The starting design was a 93-residue helical minibinder against a nucleotidyltransferase domain-containing protein from an unclassified Collinsella (the sequence may cover just one domain). All structures and binding effects here were computed, so experiments might show something different.

Target sequence: MRTLEEARNTLQISQEDIDFIIEGILRAGEPIVIIAYGSRARGEADEYSDYDILCLSALEGCELKEHSLAADGELWGLARDLDFLVLNVDEFRAGLKAGNEFACDVDRDGVVLYGTV

Starting binder: MRPEEALKKVIDALGDEYGELTDDVRDKIIKIHDDFFKENPNPTEPALAKAFIGLEAIVVKYQTPDLSDAKFNKIHKKVLKRAKEIHKDYKAN

In silico complex, binder last:
């Protein structure tokens, strides 16, 4: 994964939208990391492409779902279509070790917006 | 469309996607709906959006607490998309 500083020109996501996403997610709970992935992270998007955002959390089960729902409520006002996903961090790491395609794609292409993995 | 009609459409979407709502869950949702509009007769779009999400949280917590994370993510995306479409219709008038 790359840092936001390294990938800023590739993502084509404004700092205003990045700040909105981070602040909204933080109001809903405390993630371990927030990652931009997908076509924007690969440099394959245009300015109208969806934002693909992954939040890795220490939470699981009902608590993870509550965080996911609360975060979507906070992010509702974003003008761009948002594909937002919350996963348990240990399950993500296990998937990466096992060669899960999504986890591998995120690890290869992802851009860290907040926190560390 | 009126905010009450918009919220009723979201309640219908929840039943369609999570399965027919139990009486207990339906009663909780109705009370939350009524209390929300009593306190917010002309809600802002963000406030109405949070109310919609709050209703989904009740379904997840009390009706489908054992739903897998994968199934939740799939269903939630469908509900959220439907809720946003309902909100577009609300804003158009």

The binder sat with its third and fourth helices against a target helix that includes K65, L69, D72 and W76. The loop between those binder helices lay by target K65, and the fourth helix also reached a target strand carrying D83 and L85. Each candidate was compared with the parent, meaning the best design up to that point.

## Candidate 1: D69I

Binder D69, in the fourth helix, formed a salt bridge with target K65 but also lay near the like charge of target E91. With D69I, predicted binding was stronger, and this became the parent.

The isoleucine packed against target G61, L64 and K65, and binder P65 gained a backbone hydrogen bond to K65. Removing the repulsion and covering nonpolar surface probably outweighed the lost salt bridge.

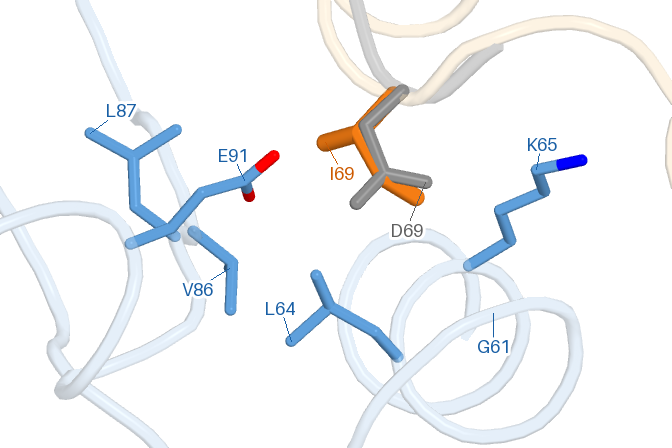
D69I near target G61, L64, K65 and E91, with the old side chain in gray, the new one in orange and target residues in blue. Only one of the repeated predictions is pictured each time, with dashes for its possible hydrogen bonds; the discussion ignores those that don't recur across predictions.

## Candidate 2: A6L, K50F, L67I

A6, in the first helix, had no steady target contact. K50, in the third, paired with target E74, and loop residue L67 hydrogen-bonded through its backbone to target K65. The triple mutant came out far behind in the prediction.

Neither L6 nor F50 settled against the target. I67 kept the backbone bond and binder N73 gained a bond to the target V86 backbone, but binder I69 lost target G61 and K65. This candidate alone could not show which mutation was responsible.

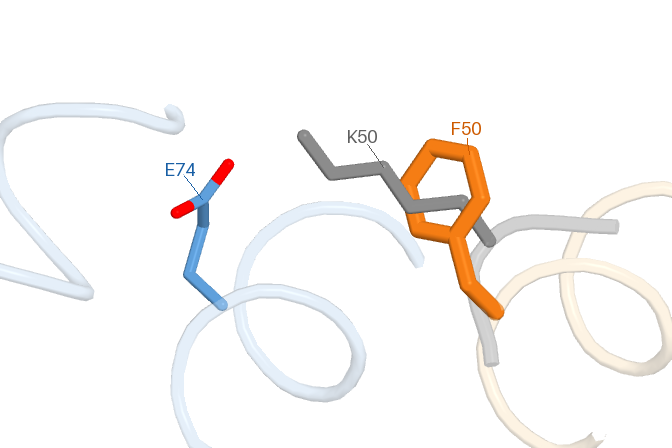
K50F beside target E74.

## Candidate 3: N73A

Binder N73, in the fourth helix, rested against L85 on the target strand. Shortening it to alanine was predicted to be deleterious.

The alanine only grazed L85. It likely lacked both the reach to meet the strand and a polar group to engage its backbone.

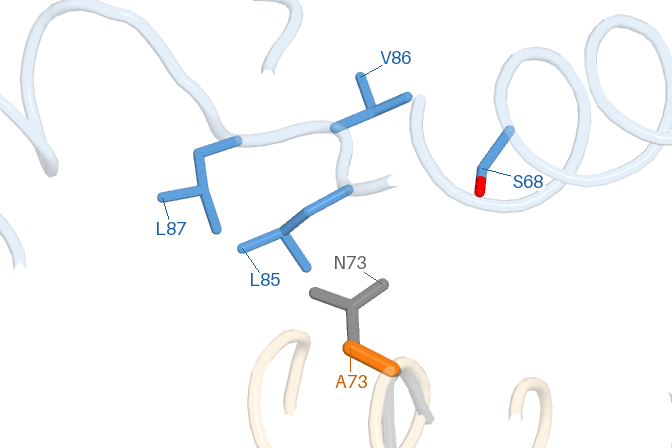
N73A near target L85, V86 and L87.

## Candidate 4: L80P

L80 lay within the fourth helix, against target D72 and W76. Predicted binding was much weaker with proline there.

P80 still touched W76 but not D72, and binder H87 lost W76, although binder I53 and K84 picked up target D72 and D81, respectively. Proline cannot donate a helical backbone hydrogen bond, so it probably distorted this stretch.

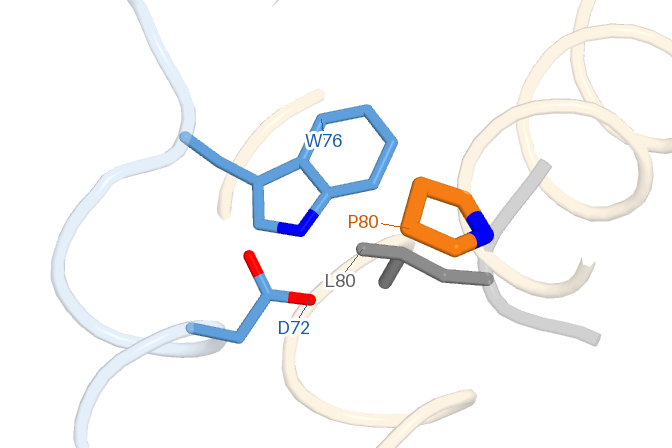
L80P with target D72 and W76.

## Candidate 5: I69Y

The parent's I69 covered target G61, L64 and K65. Tyrosine in its place was predicted to be neutral, so isoleucine stayed.

Y69 packed against target L64, K65 and V86 and hydrogen-bonded to the V86 backbone. Meanwhile binder F72 lost target S68, and binder N73 lost target L85. The larger ring seems to have gained its contacts at its neighbours' expense.

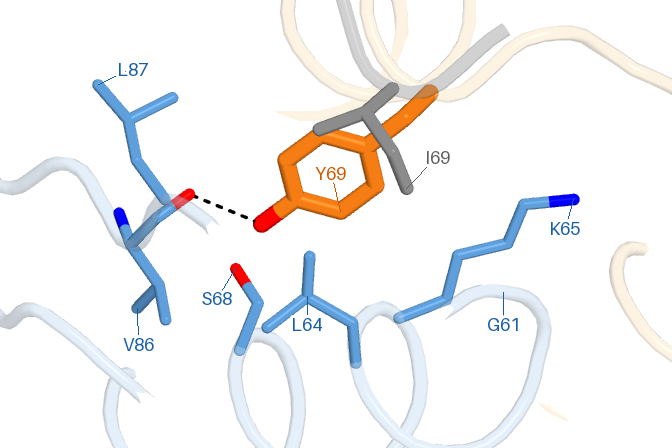
I69Y among target G61, L64, K65 and V86.

## Candidate 6: I53L, D66L, A83L

I53, in the third helix, leaned on target L69. D66 in the loop just brushed target K65, as A83 in the fourth helix did target W76. The three leucines together were predicted to be strongly deleterious.

No reliable bound arrangement emerged, so there were no contacts to explain the result or single out a mutation.

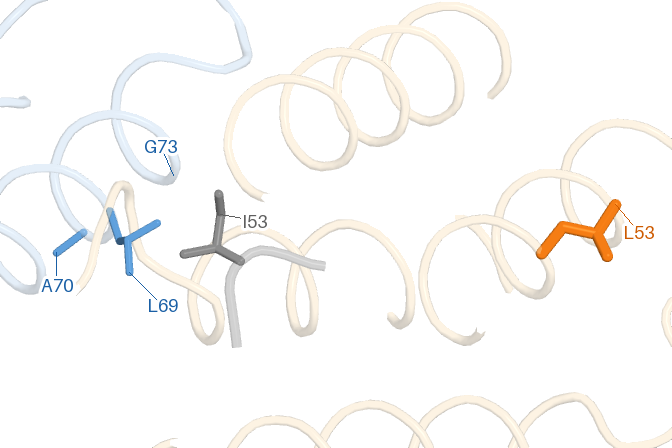
I53L laid onto the parent's pose, near target L69, A70 and G73.

## Candidate 7: I53R

Here I53, with its contact to target L69, was changed alone to arginine. The candidate came out level in the prediction, and the parent was kept.

R53 lay along target L69, D72 and G73, while binder L80 lost target W76. Arginine's long aliphatic stem can probably stand in for a hydrophobic side chain here, though it formed no salt bridge with D72.

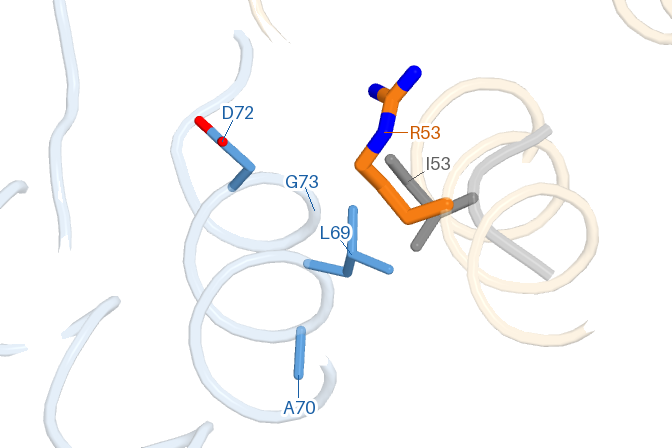
I53R beside target L69, D72 and G73.

## Candidate 8: K77M

K77, in the fourth helix, made a salt bridge with target D83. Methionine left predicted binding about the same and was not adopted.

M77 packed against target D83 and L85. Binder N73 gained a hydrogen bond to the target V86 backbone, and binder I69 traded target G61 for V86. These gains apparently made up for the charge pair.

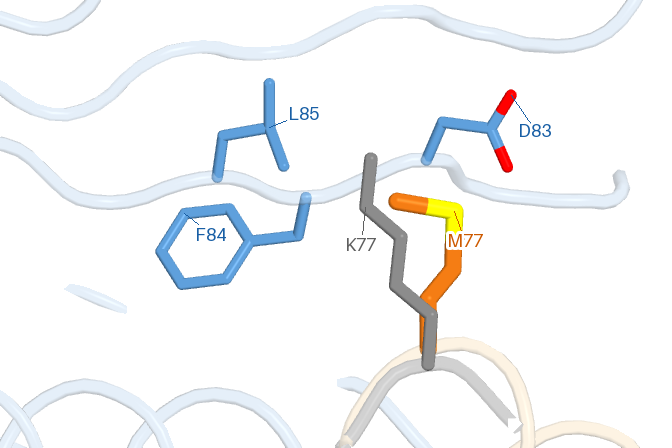
K77M near target D83, F84 and L85.

## Candidate 9: K50F

This time K50, the salt-bridge partner of target E74, was mutated by itself. Phenylalanine came out ahead in the prediction and was carried forward.

The ring lay on target G73 and E74, and binder I53 also reached G73. Glycine leaves an open patch on a helix, which a flat ring may cover well. The result suggests that candidate 2 suffered from A6L, L67I or the combination.

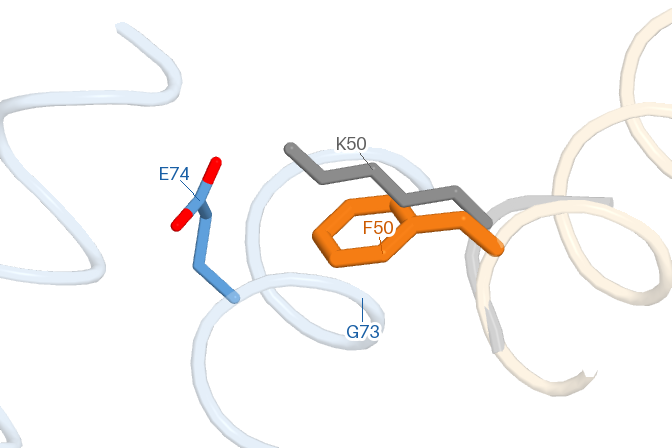
K50F with target G73 and E74.

## Candidate 10: A57S, H76N, L80I

A57, in the third helix, made only glancing contact with target L69. In the fourth, H76 touched target L69 and hydrogen-bonded to target D72, while L80 packed against target D72 and W76. The set was predicted to be beneficial, and all three mutations entered the parent.

S57 remained peripheral, N76 kept the D72 bond without touching L69, and I80 touched only D72. Elsewhere, binder I53 reached target D72, N73 bonded to the target V86 backbone and K77 packed against target D83, while I69 left target G61. The helices may have seated more closely, but no single mutation could be credited from this comparison.

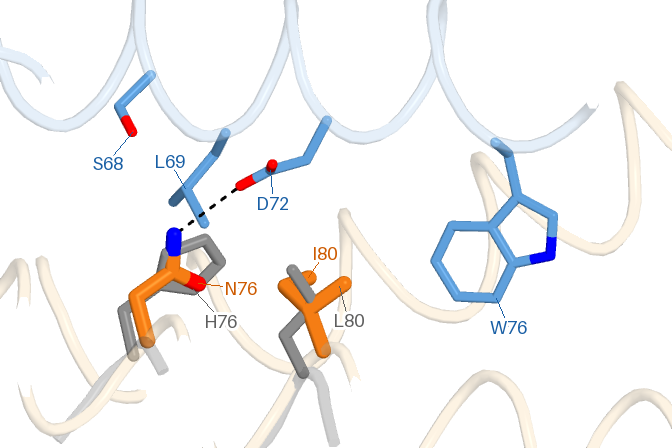
H76N and L80I near target L69, D72 and W76.

## Candidate 11: A49H, F50L, I69Y

A49, in the third helix, touched target W76. F50 covered target G73 and E74, and I69 sat against target L64, K65 and V86. With all three replaced, predicted binding fell sharply.

H49 touched target G73 and W76 and bonded to the D72 backbone, L50 kept only G73, and Y69 added target L87 and a bond to the V86 backbone. Binder E45 and P46 now met target W76, but F52 lost it, and I53 lost target D72 and G73. Since I69Y had been neutral in an earlier parent, a displaced third helix is a plausible cause, though the mutations were not separated.

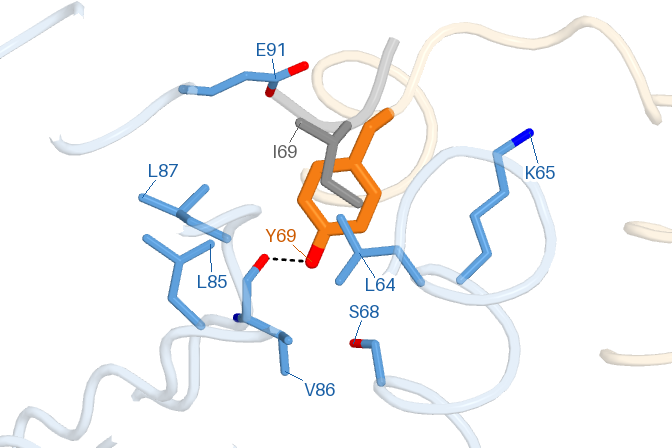
I69Y near target L64, K65, V86 and L87.

## Candidate 12: N73V

By now binder N73 both packed against target L85 and hydrogen-bonded to the target V86 backbone. Valine put the design far behind in the prediction.

V73 kept the L85 contact but could not make the bond. Binder P65 also lost its bond to target K65, and binder K77 stopped packing against target D83. Together with N73A, this suggests that the strand favors the amide over a small nonpolar group.

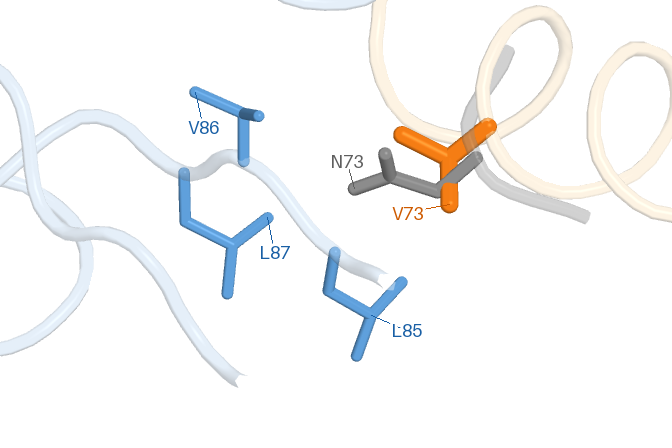
N73V beside target L85, V86 and L87.

## Candidate 13: P65G

Binder P65, in the loop, made a backbone hydrogen bond to target K65. Glycine was predicted to be highly deleterious.

The variant could not be placed on the target with confidence. Glycine has the same carbonyl but far more freedom, so the proline may have been holding the loop in shape.

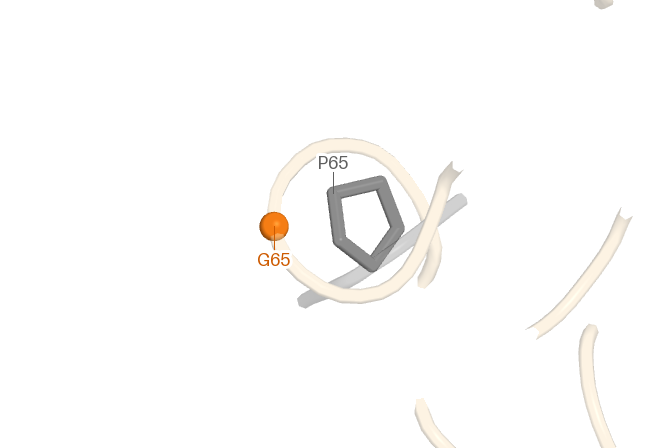
P65G laid onto the parent's pose, with no target residue close enough to be drawn.

## Candidate 14: P65L

The same proline, bonded through its backbone to target K65, was next replaced with leucine. Predicted binding was far weaker.

Again no dependable pose was found. A hydrophobic side chain did not substitute for the ring, which fits the idea that proline's backbone restraint is what matters.

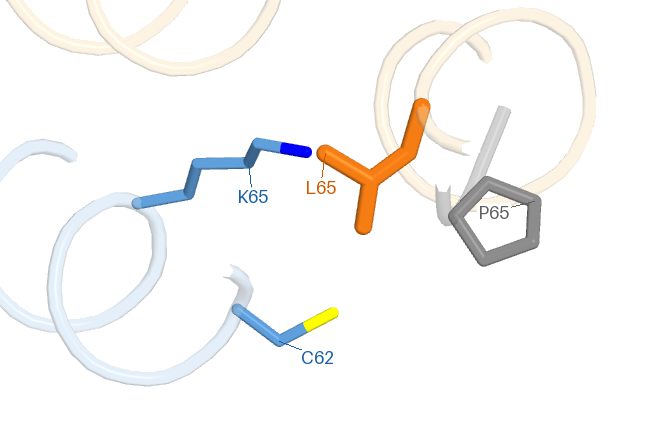
P65L laid onto the parent's pose, near target C62 and K65.

## Candidate 15: V60Y

V60, in the third helix, packed against target K65. The tyrosine variant came out behind in the prediction.

Y60 spread over target K65, E66 and L69, and binder K61 gained a salt bridge with E66. However, binder I53 lost target G73, and binder P65 lost its bond to K65. The bulky ring probably nudged the helix and loop out of place, costing more than it added.

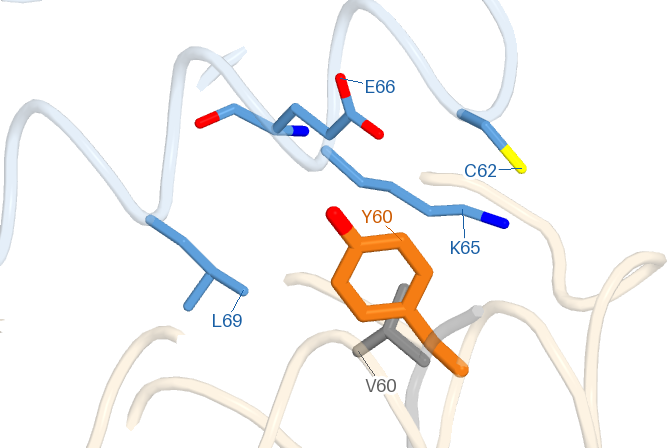
V60Y with target K65, E66 and L69.

## Candidate 16: A49I, P65E, L67D

Binder A49 touched target W76, while P65 and L67 each made a backbone bond to target K65. This combination was predicted to be severely deleterious.

The binding mode was too uncertain to read contacts from. Losing the proline may have been enough, given candidates 13 and 14, so little can be said about the other mutations.

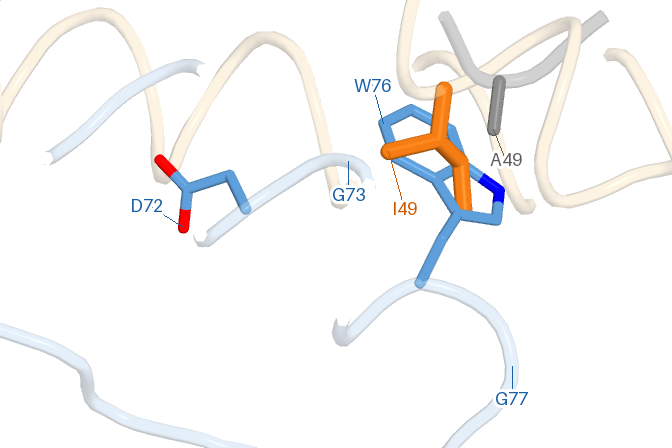
A49I laid onto the parent's pose, near target D72, G73 and W76.

## Candidate 17: F50K

This mutation returned F50, which lay on target G73 and E74, to the original lysine. The reversal was predicted to be neutral, and phenylalanine was retained.

K50 made no lasting target contact, not even its old salt bridge. Binder I80 gained target W76, while binder H87 lost its hydrogen bond to that residue. The ring's earlier advantage apparently depended on the surrounding sequence, and the contacts do not show why.

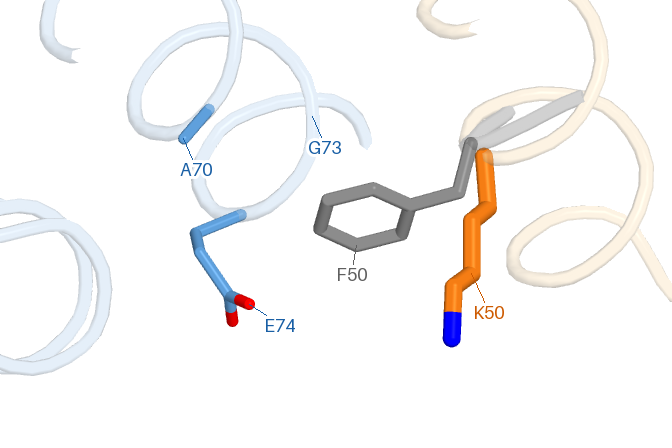
F50K near target A70, G73 and E74.

## Candidate 18: P65E, D66A, K84Q

In the loop, P65 bonded to target K65 and D66 skimmed it, while K84 in the fourth helix lay against target W76. Predicted binding was much weaker after these mutations.

As with every other replacement of P65, no trustworthy pose resulted. The proline's loss is the likeliest cause, though D66A and K84Q were never tested alone.

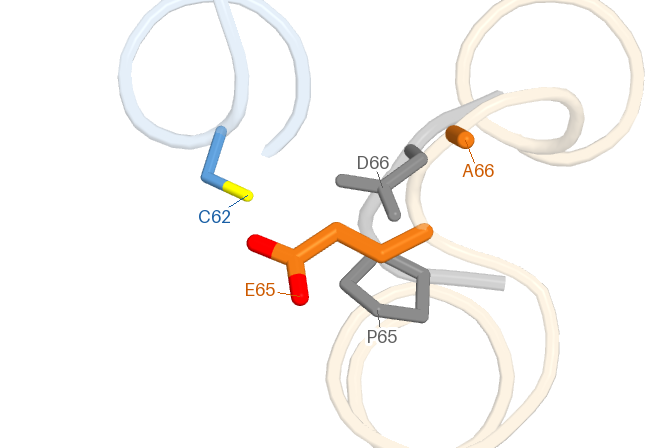
P65E and D66A laid onto the parent's pose, near target C62.

## Candidate 19: N76H

Binder N76 hydrogen-bonded to target D72, and this mutation restored the starting histidine. It was predicted to be deleterious, so asparagine stayed.

H76 kept the bond and also packed against D72, and binder I69 and I80 regained target G61 and W76, respectively. But binder I53, K77 and A83 lost their packing against target D72, D83 and W76, in that order. The smaller asparagine probably lets its neighbours sit closer, which supports H76N as a contributor in candidate 10.

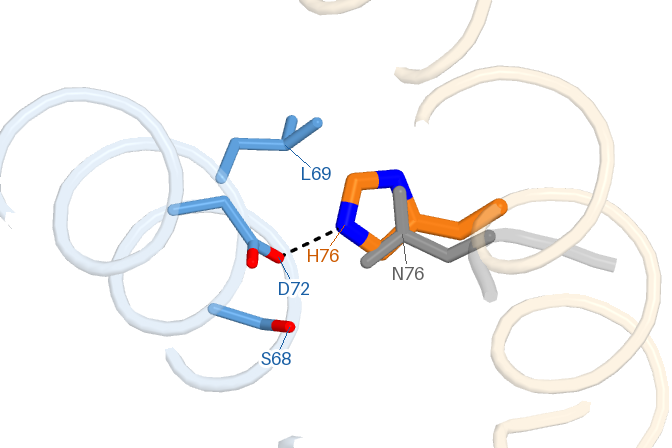
N76H beside target S68, L69 and D72.

## What the predictions favor

The best design overall was candidate 10, carrying K50F, A57S, D69I, H76N and L80I. It came out far ahead of the start in the prediction, with a confidently modelled interface.

Final binder: MRPEEALKKVIDALGDEYGELTDDVRDKIIKIHDDFFKENPNPTEPALAFAFIGLESIVVKYQTPDLSIAKFNKINKKVIKRAKEIHKDYKAN

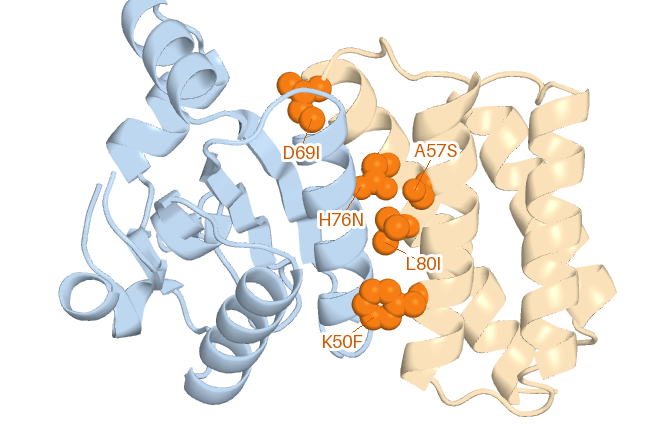
The whole final complex, with the target in pale blue, the binder in pale orange and the side chains that differ from the start as orange spheres.

The predictions favored a largely nonpolar face along the target helix. Binder I53, E56 and F72 covered target L69, while A49, F52, I53, A83, K84 and H87 surrounded target W76, although most of these were never varied alone. Binder position 69 preferred an uncharged packing residue, isoleucine or tyrosine, near target L64, K65 and V86.

The polar anchors were asparagine at binder 73 for the target V86 backbone, a compact asparagine at 76 for target D72, and a loop with proline at 65 offering backbone bonds to target K65. There was more latitude at binder 53 (isoleucine or arginine), 77 (lysine or methionine) and 50, where phenylalanine helped in only one background.

The predictions argue against replacing binder P65, and against proline at 80, a small nonpolar residue at 73, a bulky ring at 60 or aspartate at 69. New contacts were of little use when they came at the cost of those the neighbouring residues already made.